User: The target is a DUF2789 domain-containing protein from Pseudomonadota: MEHSYHRFSELFAQLGLPSDADAIRDFVMQHSPLPQDVRLEDAPFWTPAQATLLREALVEDADWAEVADQLNAALRSPSTAPA

The starting design is a 94-residue minibinder: SPFRRRLLRALAILRELRAGGGSFRSEEAYEEVRREAILAERLLERYIRRGDERLAREALEVAERIYERYRDDFSPRHAEALRRRVEEARRALQ

Computed backbone of the complex, before any changes:
């Protein structure tokens, strides 16, 4: 959890998404739960451009891989999703 | 390459829009375009480093989408410039 808002903010900004804390929370609530058989980078809610950037960033940048893992976990937490 | 140069010219228009140079009709439209322009810039930066043409094609797609969705939300001069630069880049891609 430490620094996760700031790291999520950087990820969301690079993907062209609103990146303030409320926007990130709303995104996680709107798209949770991500089905177990769907990788984050394959999720249907990314535009093709976003998915392409995300896949490239995961190959290139270990810090992005860590943030993506944290986002992936947040998207699979039923306690944060609207019912 | 001619495609790279033309893509850079199209994204230069996006940088100007991102900086507010388009005199947007609303703050909401400006924020949406600014966010999309950031995405295009990140794709371009990685294309320059890695050479992966898929990144360049997606950056161009973002620029096209900005024109198609928001052309009436910023100055006609920037809209026409963006249209022209995107078309030139698209032609060079073939």
């Amino acid at each position: 959890m430490e620094h996760s808002y700031h790291r999520f903010s950087e990820l969301f900004a690079q993907l062209g998404l609103p990146s303030d804390a409320d926007a990130i929370r709303d995104f996680v609530m709107q798209h949770s739960p991500l089905p177990q058989d769907v990788r984050l980078e394959d999720a249907p809610f990314w535009t093709p451009a976003q998915a392409t950037l995300l896949r490239e960033a995961l190959v290139e940048d270990a810090d992005w891989a860590e943030v993506a893992d944290q986002l992936n976990a947040a998207l699979r937490s039923p306690s944060t999703a609207p019912a | 390459s001619p495609f790279r140069r033309r893509l850079l010219r199209a994204l230069a228009i996006l940088r100007e829009l991102r900086a507010g140079g388009g005199s947007f009709r609303s703050e909401e439209a400006y924020e949406e375009v600014r966010r999309e322009a950031i995405l295009a810039e990140r794709l371009l930066e990685r294309y320059i480093r890695r050479g992966d043409e898929r990144l360049a094609r997606e950056a161009l797609e973002v620029a096209e989408r900005i024109y198609e969705r928001y052309r009436d939300d910023f100055s006609p001069r920037h809209a026409e410039a963006l249209r022209r630069r995107v078309e030139e880049a698209r032609r060079a891609l073939q």

What is the site like?

Reply: The target offers a largely nonpolar patch around Leu15, Ala49 and Leu53, flanked by a loop from Gly16 to Pro18 and by acidic Glu56 and Glu60. None of these binders has been made or assayed; structures and outcomes alike are computed.

User: The first trial is the binder swap L55H. What happens?

Reply: Predicted binding is far weaker. Binder Leu55, in helix 3, rests against target Glu56, and with histidine no reliable complex emerges. A polar ring may fit poorly where leucine lies.

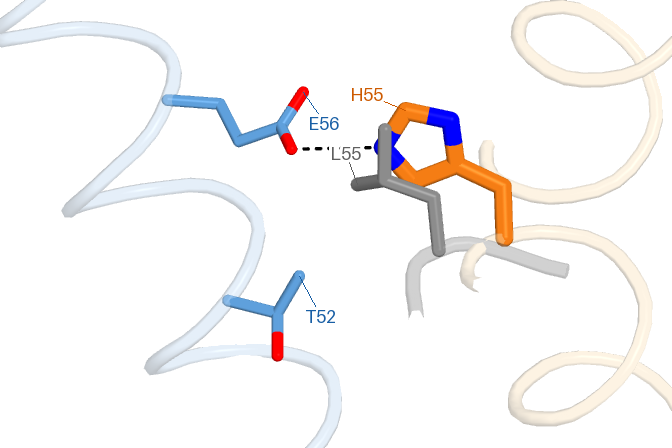
L55H near target Thr52 and Glu56, with the old side chain gray, the new one orange and target residues blue. The close-ups each come from a single predicted structure, whose polar contacts are dashed; the text goes by what most predictions agree on, which may be fewer bonds.

User: What about R42Q, R46Q, R54L and V62I together?

Reply: Computed binding goes down sharply, leaving the binder's placement uncertain. Its Arg42 normally lies against target Gln14 and Leu53, and its Arg46 forms a salt bridge with target Glu60. Losing these long side chains is a plausible cause, though no swap is isolated.

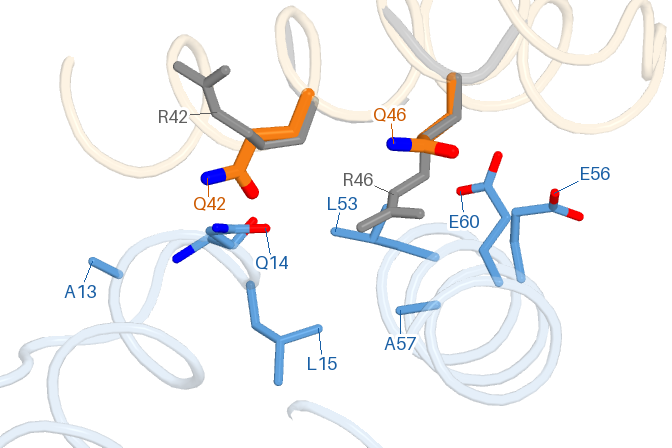
R46Q and R42Q, overlaid on the earlier pose, near target Gln14, Leu53 and Glu60.

User: And L39A, R46L, D52P and R65K?

Reply: These are expected to hurt badly, and no convincing pose remains. Alanine probably cannot fill binder Leu39's place against target Leu15, Ala49 and Leu53, while leucine at 46 cannot pair with target Glu60. Proline might also distort the binder's loop.

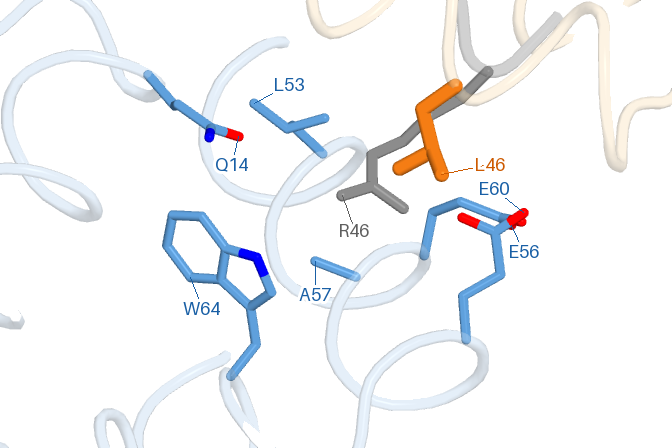
R46L, overlaid on the earlier pose, near target Glu56, Ala57 and Glu60.

User: What does I38V do?

Reply: Predicted affinity rises, making this the working design. Either side chain only grazes target Ala13 and Gln14, so local contacts don't explain the gain. Binder Leu43 now also reaches target Ala49, suggesting that helix 2 settles a little differently.

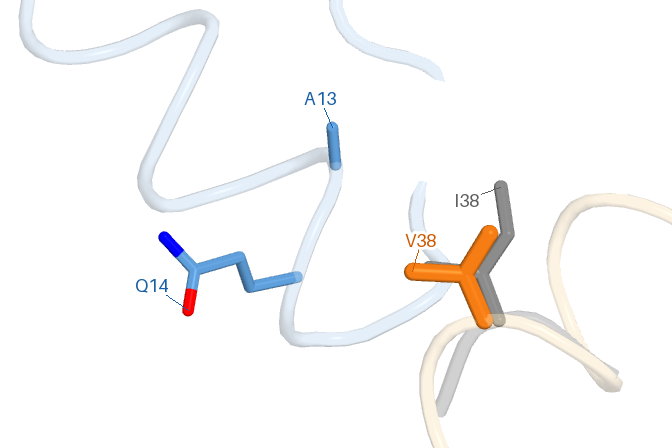
I38V beside target Ala13 and Gln14.

User: How does L43A fare?

Reply: Predicted affinity falls steeply. Binder Leu43 sits against target Ala49 and Leu53, whereas the alanine variant has no dependable pose. A lone methyl group probably leaves a gap over this nonpolar patch.

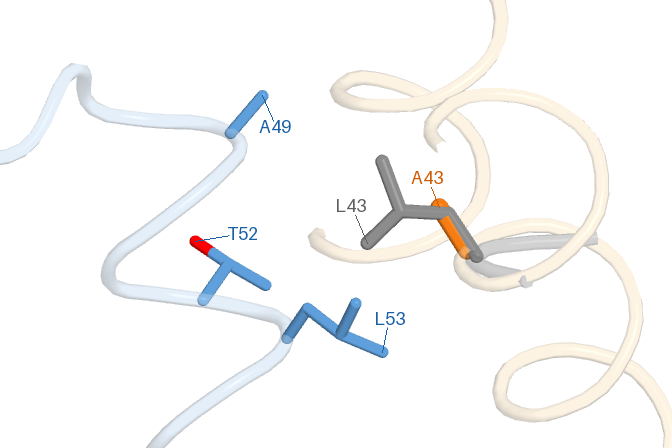
L43A, overlaid on the earlier pose, near target Ala49, Thr52 and Leu53.

User: And R49Y?

Reply: It is predicted to impair binding. Binder Arg49 pairs with target Glu60, while uncharged tyrosine finds no lasting contact. Binder Arg46 gains a salt bridge to target Glu56, apparently without making up the loss.

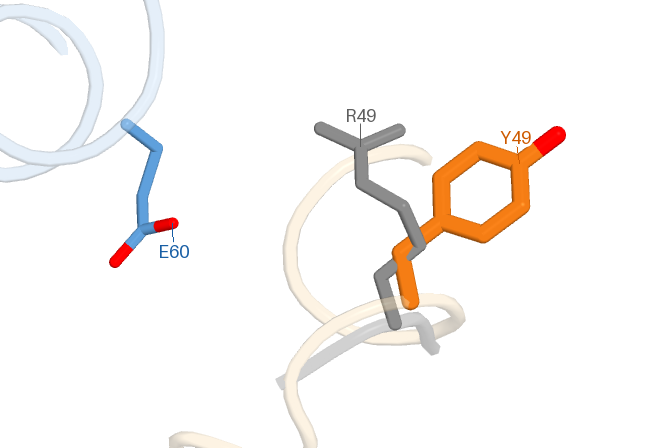
R49Y beside target Glu60.

User: What comes of E36Q?

Reply: Computed binding goes up greatly, and the swap joins the working design. Binder Glu36 has no consistent partner, but glutamine makes a hydrogen bond to the backbone of target Gly16. The likely reason is that its amide can donate to a carbonyl oxygen, which charged glutamate cannot.

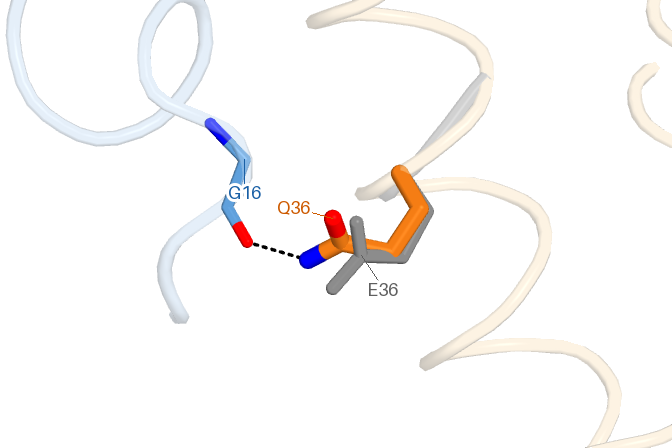
E36Q beside target Gly16.

User: What about R46F?

Reply: Predicted binding is much weaker. Phenylalanine touches target Glu56 and Glu60 but loses arginine's salt bridge to the latter, and binder Leu55 loses contact with target Thr52. Bulk seems a poor substitute for positive charge on this acidic surface.

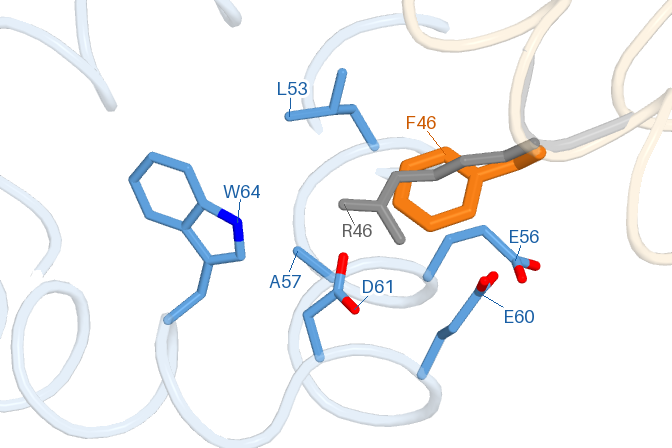
R46F near target Glu56, Ala57 and Glu60.

User: How about a trial with R4F, E28A, L39E and V62I?

Reply: The set is expected to hurt severely, with no trustworthy complex. Binder positions 4, 28 and 62 have little or no target contact beforehand. That makes L39E the main suspect, since it would push a charge into the nonpolar patch, but the others may contribute.

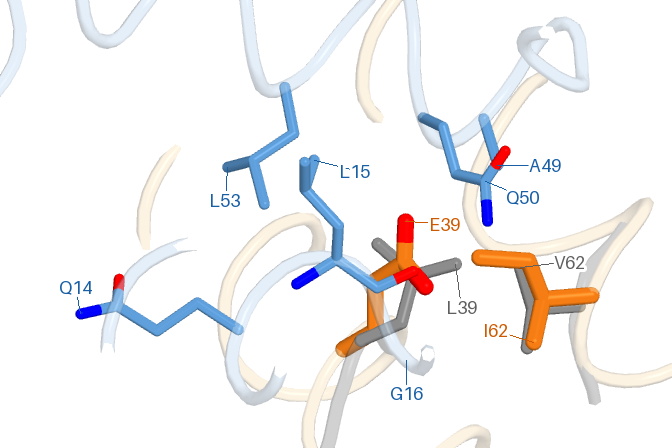
L39E and V62I, overlaid on the earlier pose, near target Leu15, Ala49 and Leu53.

User: And E58D?

Reply: Computed binding goes down a long way. Binder Glu58 lies across target Pro48, Ala49 and Thr52. Aspartate keeps the Ala49 contact and hydrogen-bonds to Thr52, but no longer reaches Pro48. As the charge is unchanged, length probably matters here.

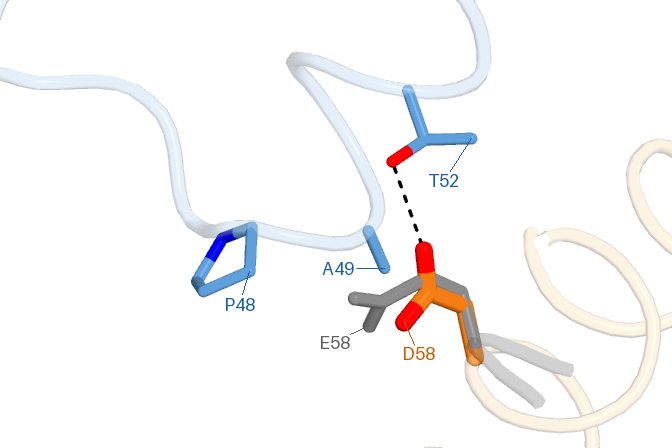
E58D near target Pro48, Ala49 and Thr52.

User: What do R18A, R50K, D52R and F74M do?

Reply: Together they are predicted to improve binding, and all enter the working design. In the binder's loop, Asp52 sits near the like charge of target Glu56, whereas Arg52 forms a salt bridge with it. Binder Lys50 keeps arginine's bridge to target Glu60 but gives up the one to Glu56. Binder positions 18 and 74 make no regular contact. Turning repulsion into attraction may explain the gain, though the credit belongs to the group.

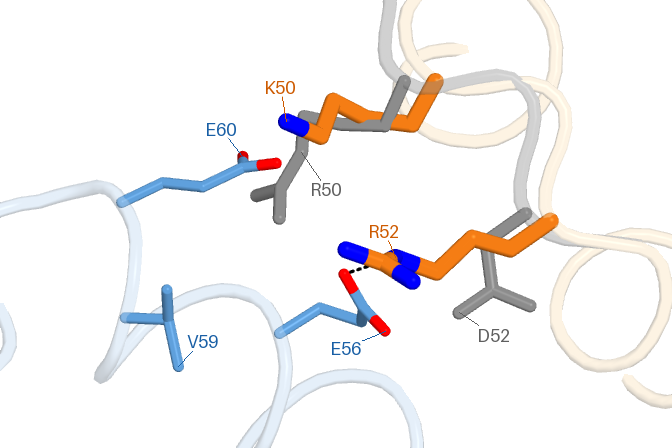
R50K and D52R near target Glu56 and Glu60.

User: What about R35S, V38Y, R49K and R52K?

Reply: Predicted affinity falls. Binder Arg35 stretches along target Gly16, Leu17 and Pro18, while serine touches only the glycine. Binder Lys49 fails to keep the bridge to target Glu60, and binder Leu39 loses target Ala49 and Gln50. These losses seem to dominate, although the new tyrosine nestles against target Ala13 and Gln14 and binder Lys52 retains its salt bridge.

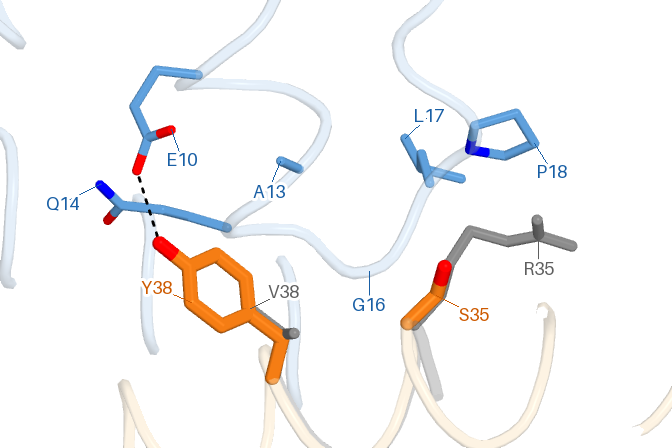
R35S and V38Y near target Ala13, Gln14, Gly16, Leu17 and Pro18.

User: And R52N?

Reply: Predicted binding is about level, so the working design keeps Arg52. Asparagine replaces the salt bridge to target Glu56 with a hydrogen bond, while binder Leu43 loses touch with target Ala49. A neutral donor appears to be enough here.

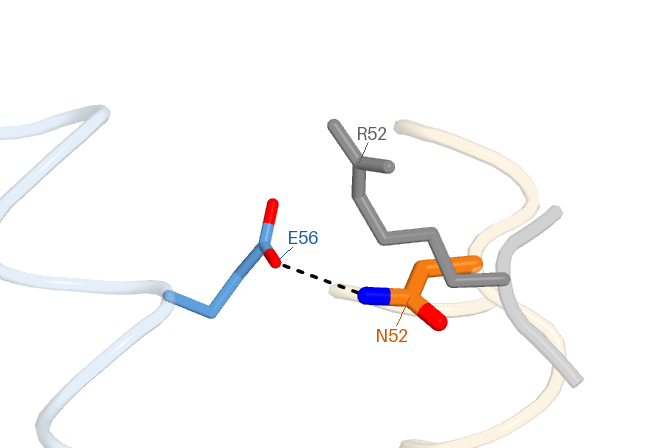
R52N beside target Glu56.

User: How does V38I compare?

Reply: Computed binding hardly moves, and valine stays. Both residues just brush target Ala13 and Gln14. Valine's earlier advantage may depend on the surrounding sequence; the contacts don't say why.

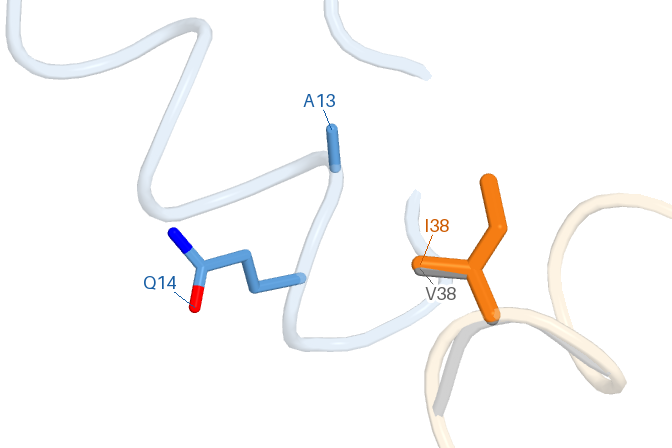
V38I beside target Ala13 and Gln14.

User: What happens with R35V, V38H, R42Q and L55N?

Reply: They are predicted to impair binding greatly, and the binder finds no clear seat. Its Arg35 normally covers the target's loop, its Arg42 meets target Gln14 and Leu53, and its Leu55 meets target Thr52 and Glu56. Shorter replacements may sacrifice that packing, but the blame can't be divided.

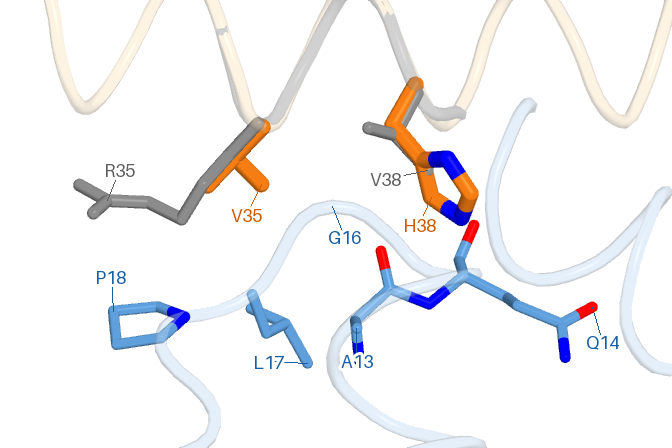
R35V and V38H, overlaid on the earlier pose, near target Gln14, Gly16 and Pro18.

User: And Q36A, R52D, M74L and V86I?

Reply: Predicted binding is weaker. Binder Ala36 loses the hydrogen bond to target Gly16, and binder Asp52 again faces the negative charge of target Glu56. Both probably contribute, despite a new bridge from binder Lys50 to that glutamate. Binder positions 74 and 86 stay out of steady contact.

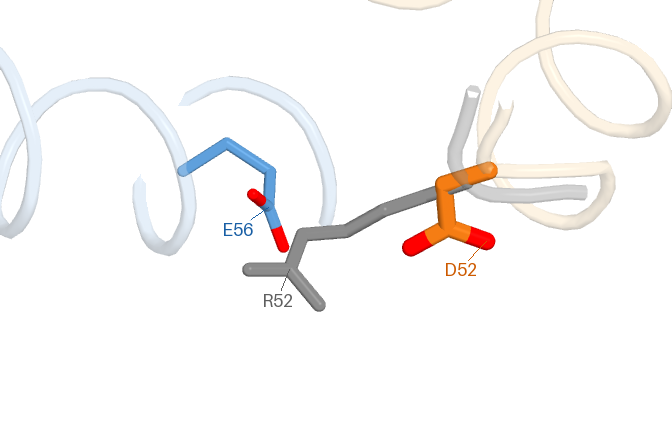
R52D beside target Glu56.

User: Which design comes out best overall?

Reply: The one carrying R18A, E36Q, I38V, R50K, D52R and F74M. Its predicted binding is far stronger than the starting design's, with a confidently modelled interface: SPFRRRLLRALAILRELAAGGGSFRSEEAYEEVRRQAVLAERLLERYIRKGRERLAREALEVAERIYERYRDDMSPRHAEALRRRVEEARRALQ

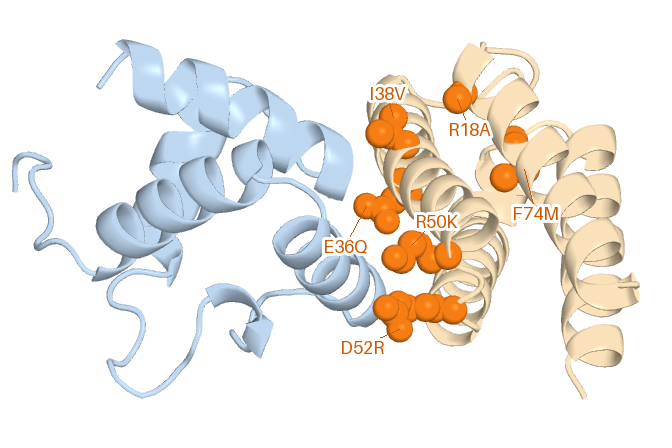
The final complex, with the target pale blue, the binder pale orange and side chains that differ from the start as orange spheres.

User: So what does this target want from a binder?

Reply: The predictions favor a nonpolar center, with binder Leu39 and Leu43 covering the patch around target Ala49 and Leu53. Beside it, they favor binder Leu55 and the full reach of binder Glu58.

Toward target Glu60, they favor positive charge: binder Arg46 and Arg49, plus lysine or arginine at 50. Binder position 52 suits arginine or asparagine opposite target Glu56. At the target's Gly16 loop, they favor a hydrogen-bond donor, binder Gln36. Binder Arg35 and Arg42 look worth keeping, though that evidence comes only from combined swaps.

They argue against shrinking the central leucines, putting histidine at 55, shortening Glu58, or trading the salt-bridging arginines for aromatic rings, and, less certainly, against acids at binder positions 39 and 52.